The target is a pyridoxamine 5'-phosphate oxidase N-terminal domain-containing protein from Actinomycetes.

Target sequence: MTLSTREREQFLAEPHIGALSVVERPDRAPLTVPIWYQYTPGGELWVRTGPDSRKARAIRSAGRFSLMVQRTEPTVRYVSVEGPVTRTAPDSHELSWEMAARYLPEDQVAAFVEYDRTRLGEHFVLYMRPEHWVAADLGSF

Starting minibinder: MEELMEELEEELAKEMIKLMDEEIEQYKKYNGENGDDDDDDVEQVLILGLKDVMKQFEEVRKKKKKEFKDELEN

Modelled complex:
Amino acid sequence: MTLSTREREQFLAEPHIGALSVVERPDRAPLTVPIWYQYTPGGELWVRTGPDSRKARAIRSAGRFSLMVQRTEPTVRYVSVEGPVTRTAPDSHELSWEMAARYLPEDQVAAFVEYDRTRLGEHFVLYMRPEHWVAADLGSF
Amino acid sequence: MEELMEELEEELAKEMIKLMDEEIEQYKKYNGENGDDDDDDVEQVLILGLKDVMKQFEEVRKKKKKEFKDELEN
């Protein structure tokens, strides 16, 4: 079953763990890693990562990446989107907080944000414009 | 009262840090022993293991708050 534009955008807006894929080498399958992401319908998708991380280097070289999300309840559904990186931005407390609050219970966000700031190294933010979508709902199995 | 609450909050923050550090260290040890790929981005470790870390932290938080409450009543 196909998803409408509204349905695929709404599903991507939910805080699923993303599978980010990016071409790293032309002779290898894409690098694929889990990642937190933010998306608001009609807008750009963004991720936070280290500027010298393996994924960041690959994204800088390729200029684009793919992100897929899925669920298995109440029906099996997936949405995948790919597109170009349109800009980068410096990280900030506000962006770090926004991302953590999306995925964590409210009473755990502050501790994670402080840990991230003090223990996980530098971050920056990559924005991607969704251009090509693959989406389906496969129903209950 | 305020000093005891601040001590509780600080102790809980230290425990959160400890649990996250342990999760990351286990991941680094595994990758260093079993593969050639360097893991440049340890955030993936927390993304995949954070549910367990937060579950463990919640158990610690409940225990510490009970001990704090018992201390005030005795």
């Amino acid at each position: 079953m196909t998803l409408s534009t509204r349905e695929r955008e709404q599903f991507l807006a939910e805080p699923h763990i993303g599978a980010l894929s990016v071409v790293e080498r032309p002779d290898r399958a894409p690098l694929t890693v889990p990642i937190w992401y933010q998306y608001t319908p009609g807008g750009e998708l963004w991720v936070r990562t280290g500027p010298d991380s393996r994924k960041a280097r690959a994204i800088r070289s390729a200029g684009r990446f793919s992100l897929m999300v899925q669920r298995t309840e109440p029906t099996v559904r997936y949405v995948s989107v790919e597109g170009p990186v349109t800009r980068t931005a410096p990280d900030s407390h506000e962006l770090s907080w926004e991302m953590a609050a999306r995925y964590l219970p409210e009473d755990q966000v502050a501790a994670f944000v402080e840990y991230d700031r003090t223990r996980l190294g530098e971050h920056f933010v990559l924005y991607m414009r969704p251009e090509h979508w693959v989406a389906a709902d496969l129903g209950s199995f | 009262m305020e000093e005891l609450m601040e001590e509780l909050e600080e102790e809980l923050a230290k425990e959160m840090i400890k649990l996250m550090d342990e999760e990351i260290e286990q991941y680094k040890k595994y990758n260093g022993e079993n593969g050639d790929d360097d893991d440049d981005d340890v955030e993936q470790v927390l993304i995949l293991g954070l549910k367990d870390v937060m579950k463990q932290f919640e158990e610690v938080r409940k225990k510490k708050k009970k001990e704090f409450k018992d201390e005030l009543e005795n």

All structures here are computer models, and every binding outcome is predicted from them rather than measured.

## Variant 1: A13F+R61K

A13F+R61K: a better binder than the starting design, by prediction. In the binder's first helix, A13 has no lasting contact with the target, whereas F13 reaches across target helix residues A110, A111 and E114. In the second helix, K61 keeps the salt bridge that R61 makes with target D107. The added nonpolar surface of F13 is the likelier cause, though neither mutation is tried alone. This variant becomes the reference, the design that later mutations build on and are compared with.

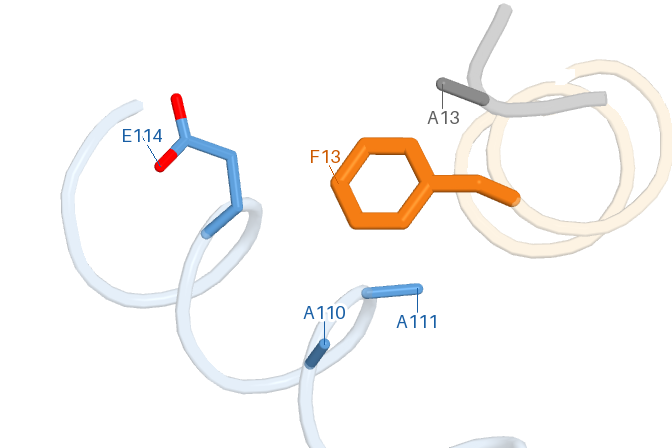
A13F beside target A110, A111 and E114, with the old side chain gray, the new one orange and target residues blue. The close-ups each come from a single predicted structure, whose polar contacts are dashed; a bond that most other predictions lack is treated as absent in the text.

## Variant 2: F57Y

Predicted binding verdict, F57Y in the binder: steady. Either ring rests against target Q108 from the second helix, and the added hydroxyl finds no hydrogen-bond partner on the target. The reference keeps F57.

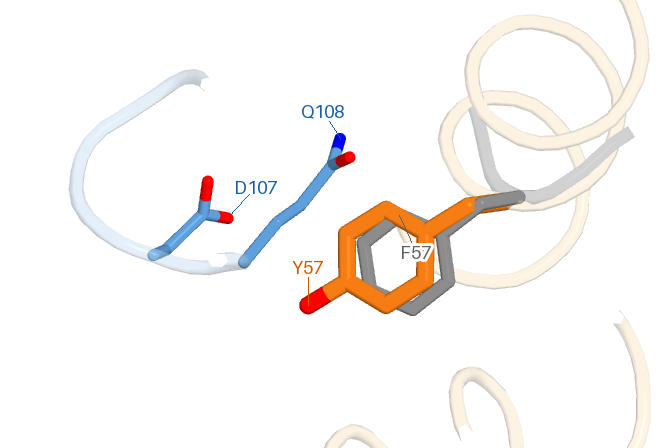
F57Y with target D107 and Q108.

## Variant 3: L50M

The L50M variant is expected to bind far more tightly than the reference. L50, in the binder's second helix, touches target W36 and L104. M50 keeps both and also reaches F112. Methionine is longer and more flexible than leucine, which probably lets it fill this hydrophobic site more completely. M50 joins the reference.

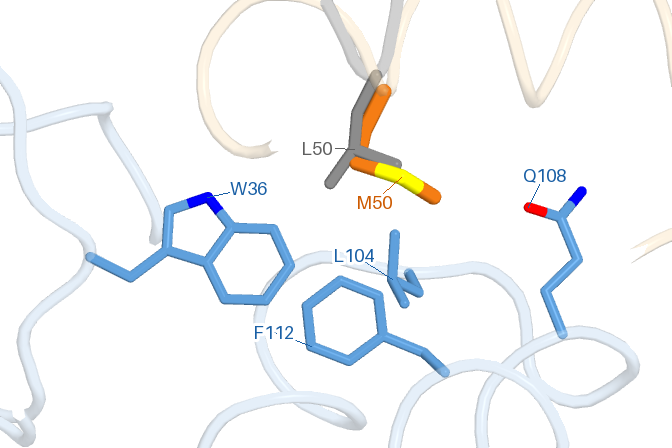
L50M among target W36, L104, Q108 and F112.

## Variant 4: M54Q

M54Q: no real change in predicted binding. Binder M54 lies along the target loop at L104, P105 and Q108. Glutamine, similar in length but polar, loses only L104, which suggests that this contact contributes little. M54 stays.

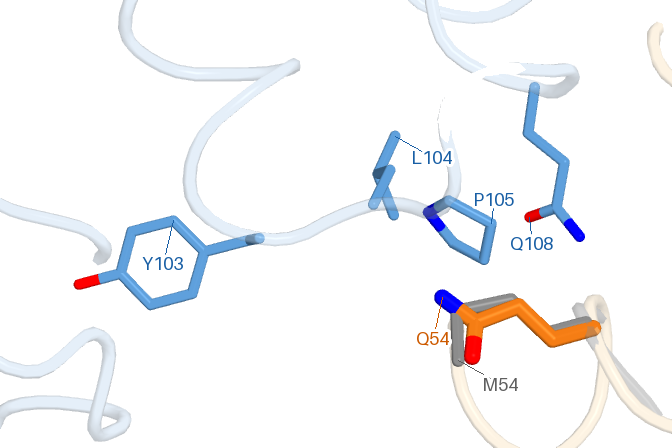
M54Q with target Y103, L104, P105 and Q108.

## Variant 5: M16L+E58A

Modelled binding verdict, M16L+E58A in the binder: worsened. L16 meets target Q108 and A111 from the first helix, just as M16 does. A58 removes a negative charge near target D107, which would ordinarily help, and makes no contact of its own. The contacts do not explain the decline, and neither mutation is kept.

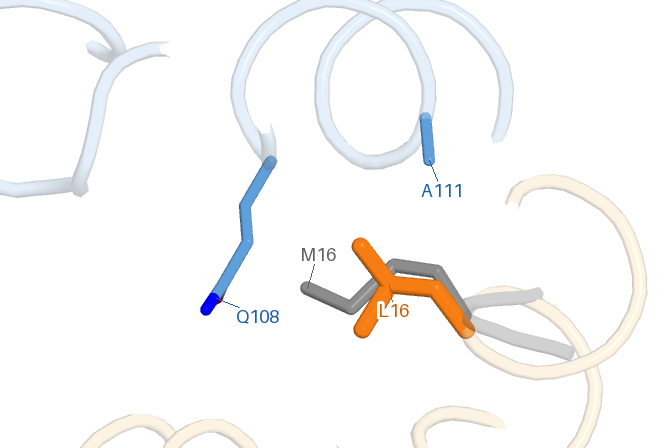
M16L with target Q108 and A111.

## Variant 6: D21Y+I47W

The D21Y+I47W variant is predicted to bind far less tightly than the reference. It has no reliably modelled pose, so only the original contacts can be read. Binder D21 hydrogen-bonds to target Y115 and forms a salt bridge with R119, a charge pairing that tyrosine cannot supply. Binder I47 nestles among target I17, P34, I35 and W36, where tryptophan may be too bulky. Either mutation could be responsible, and both are dropped.

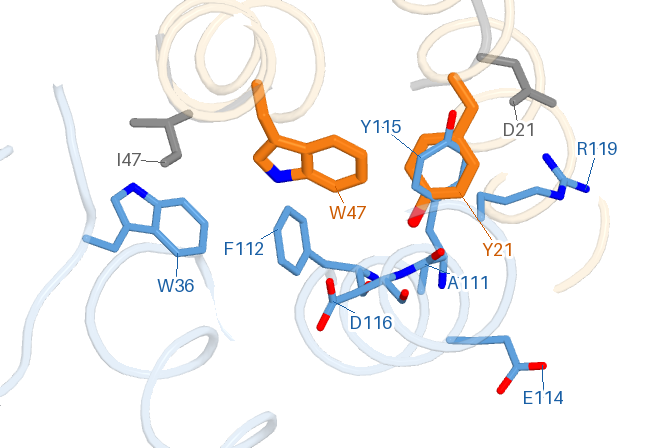
D21Y+I47W laid onto the reference pose, with target residues including W36, F112, Y115 and R119.

## Variant 7: L48F+F57M

L48F+F57M: a worse binder, as modelled. In the second helix, F48 keeps the leucine's contact with target P34 and adds target I17, but M57 only grazes Q108, where the ring of F57 sits. Binder D40 also loses a salt bridge to target K55, and binder Q44 leaves target V33. These losses may outweigh the gain, though the two mutations cannot be separated. The reference stands.

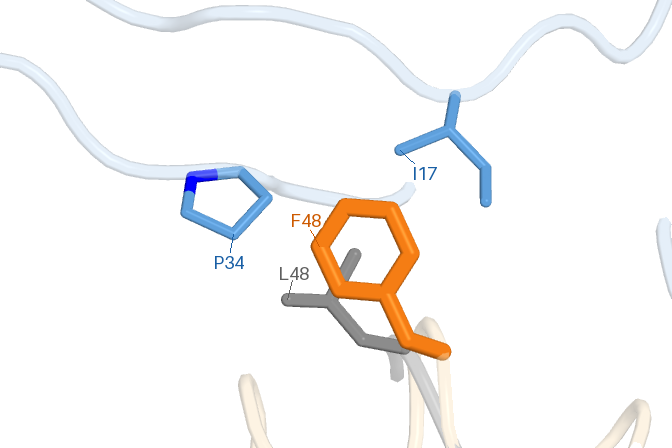
L48F with target I17 and P34.

## Variant 8: F13K+M20L

Computed binding verdict, F13K+M20L in the binder: worsened. K13 forms a salt bridge with target E114 but gives up A110. Further along the first helix, L20 keeps target F112 and Y115 while losing A111, as does binder I17. The new charge pair apparently cannot make up for thinner nonpolar cover over the target's alanines. F13 and M20 remain.

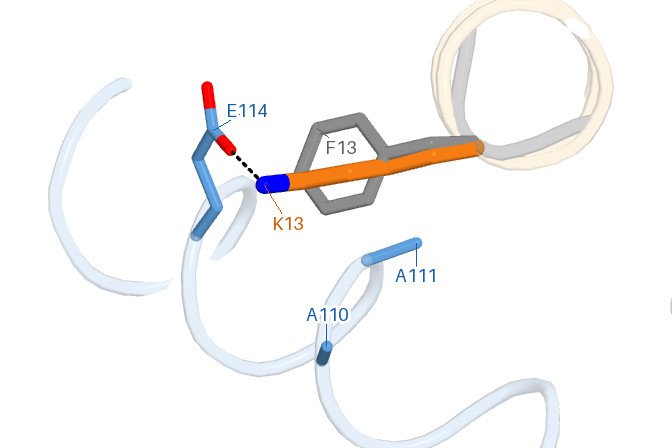
F13K with target A110, A111 and E114.

## Variant 9: I17V+L48K

The I17V+L48K variant should, by prediction, bind far less tightly than the reference. Binder I17 spans target A111 and Y115, and the shorter valine reaches only Y115. K48 abandons the leucine's contact with target P34, a nonpolar ring with little to offer a charge. Both helices thus lose hydrophobic contact, a plausible cause of the drop. Neither mutation is carried forward.

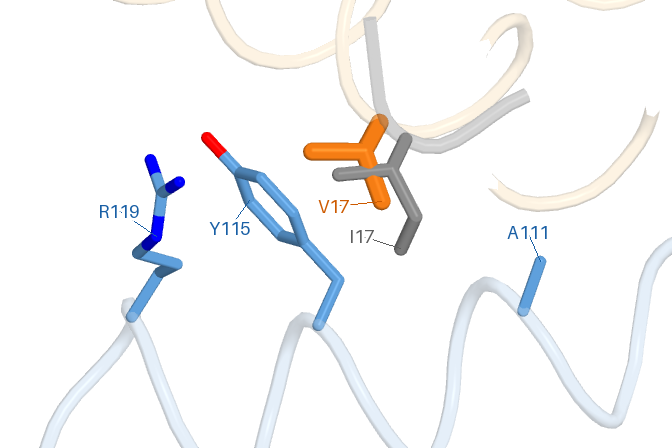
I17V with target A111, Y115 and R119.

## Variant 10: L46I+L48M

L46I+L48M: a far worse binder in the prediction. Binder L46 leans on target Y115 and L120, while I46 keeps L120 and trades Y115 for F112. M48 still touches target P34. Isoleucine branches close to the backbone and may seat the second helix differently, but the contact changes are modest for so large a decline. The reference keeps both leucines.

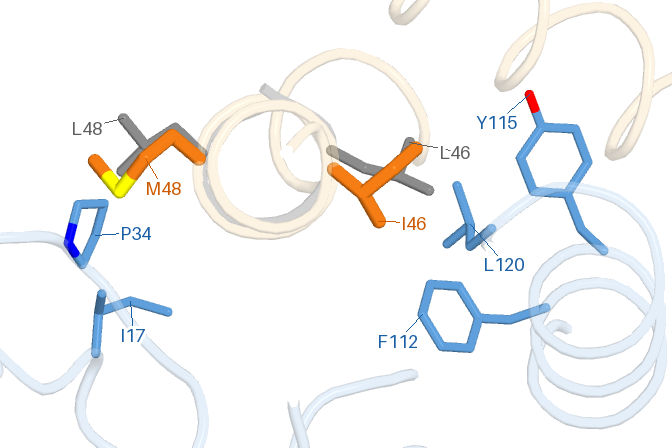
L46I+L48M with target I17, P34, F112, Y115 and L120.

## Variant 11: L46T+M54R

Predicted binding verdict, L46T+M54R in the binder: greatly worsened. T46 makes the same trade as isoleucine, target Y115 for F112. R54 retains target P105 and Q108 but not L104, a loss tolerated in M54Q. Suspicion therefore falls on a β-branched side chain at binder position 46, although the arginine's charge and bulk may also matter. Both mutations are discarded.

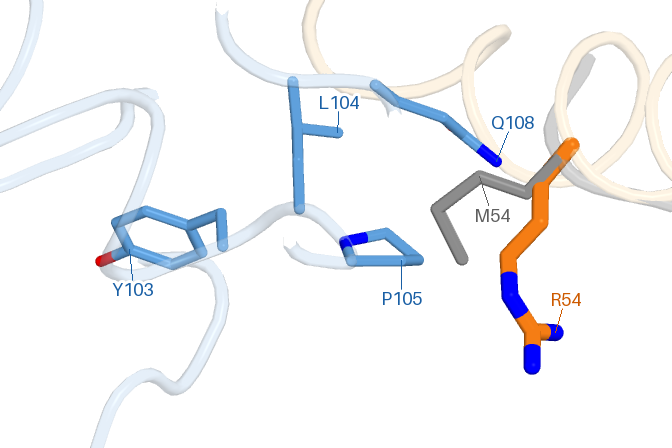
M54R with target Y103, L104, P105 and Q108.

## Variant 12: D40V+Q44E

The D40V+Q44E variant is expected to bind more tightly than the reference. In the binder's loop, D40 contacts target S53 and K55, and V40 lets go of both. E44, in the second helix, takes over the salt bridge to K55 while keeping the glutamine's contacts with target V33 and P34. Binder L48 also gains target I17. An acid anchored on a helix may hold K55 better than one on a flexible loop, though the mutations are only tried together. Both enter the reference.

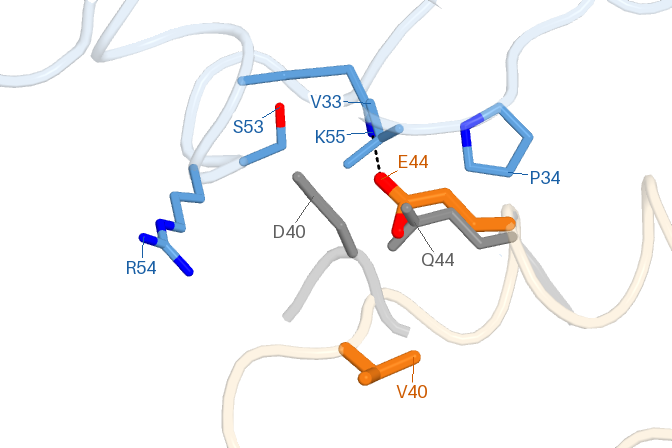
D40V+Q44E with target V33, P34, S53, R54 and K55.

## Variant 13: M16F+L72T

M16F+L72T: a far worse binder, as computed. Binder M16 touches target Q108 and A111, whereas F16 touches A111 and F112. Around it, binder F13 loses target A110, and binder I17 and M20 lose A111, as if the ring props the helices apart. Position 72, near the binder's C-terminus, stays clear of the target with either residue. The reference is unchanged.

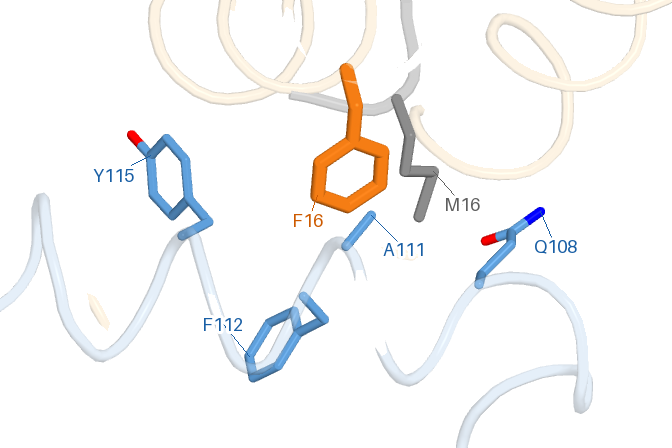
M16F with target Q108, A111, F112 and Y115.

## Variant 14: M16F+N31L

Modelled binding verdict, M16F+N31L in the binder: greatly worsened. F16 here keeps target Q108 and A111 and adds F112, yet binder F13, I17 and M20 suffer the same losses as before. Neither N31 nor L31, in the first helix, engages the target, which points to the shared phenylalanine. The variant is set aside.

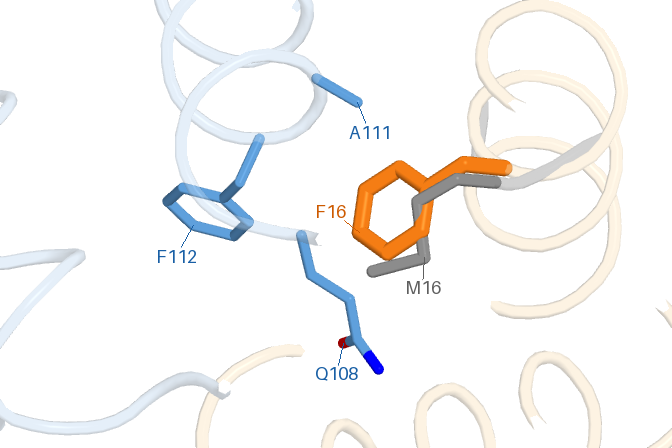
M16F with target Q108, A111 and F112.

## Variant 15: M16F

The M16F variant is predicted to bind far less tightly than the reference. F16 meets target A111, F112 and Y115, and its binder neighbors again lose A110 and A111. This mutation alone is therefore enough to account for the two preceding results. A rigid ring seems to gain its own contacts at the expense of the surrounding helix. M16 is retained.

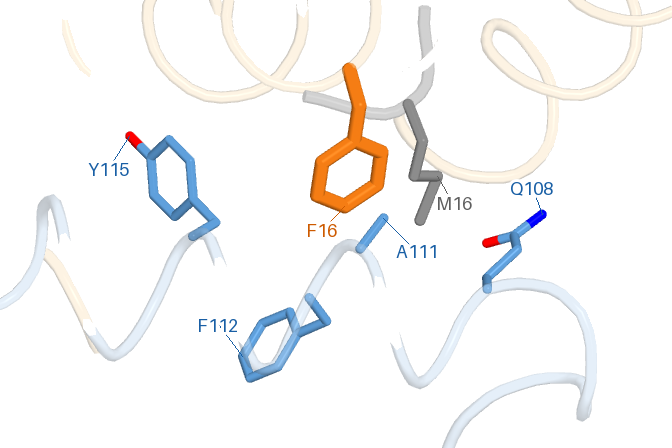
M16F alone, with target Q108, A111, F112 and Y115.

## Variant 16: E43D+I47F

E43D+I47F: a worse binder, by prediction. The shorter D43 keeps the hydrogen bond to target H123 and escapes the like charge of D116, but no longer lies against L120 and H123. F47 holds target I35 and W36 while losing target I17. Poorer fit at either position could explain the result, and neither mutation is kept.

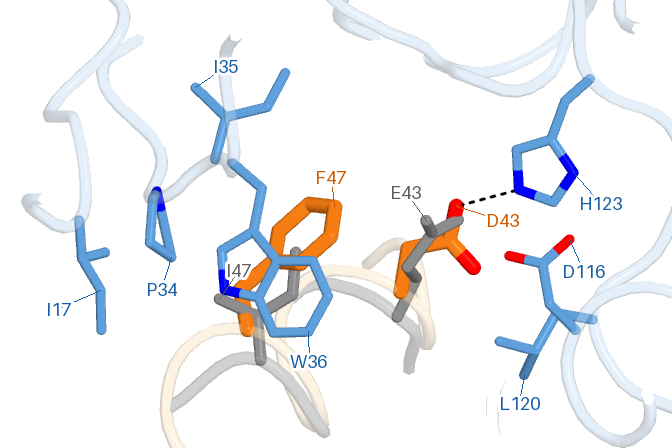
E43D+I47F with target I17, I35, W36, D116, L120 and H123.

## What the target wants

The best design is variant 12, which carries A13F+D40V+Q44E+L50M+R61K. It is predicted to bind far better than the starting design, with a confidently modelled interface.

Final minibinder: MEELMEELEEELFKEMIKLMDEEIEQYKKYNGENGDDDDVDVEEVLILGMKDVMKQFEEVKKKKKKEFKDELEN

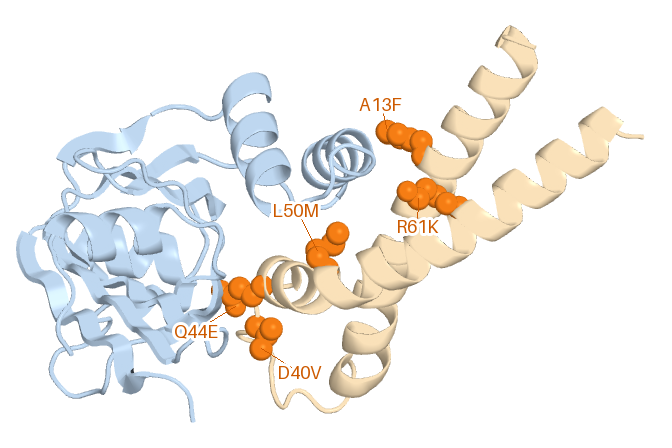
The final complex, with the target pale blue, the binder pale orange and side chains that differ from the start as orange spheres.

The predictions favor a closely fitted hydrophobic face across both binder helices. On the first, an aromatic F13 and aliphatic M16, I17 and M20 cover the target helix from A110 to Y115. On the second, L46 meets target F112 and Y115, and I47 and L48 cover target I17 and the P34 to W36 stretch. A long, flexible M50 reaching target F112 gives the clearest single gain.

Around this core, the favored design pairs opposite charges: binder D21 with target R119, D41 and E44 with target K55, and K61 with target D107. Binder position 54 accepts methionine or glutamine, and position 57 phenylalanine or tyrosine.

The models argue most directly against phenylalanine at binder position 16. On evidence from paired mutations only, they also disfavor β-branched residues at 46, aromatics at 47, lysine at 13 or 48, shorter side chains at 17, 20 or 43, and loss of the acid at 21 or the ring at 57.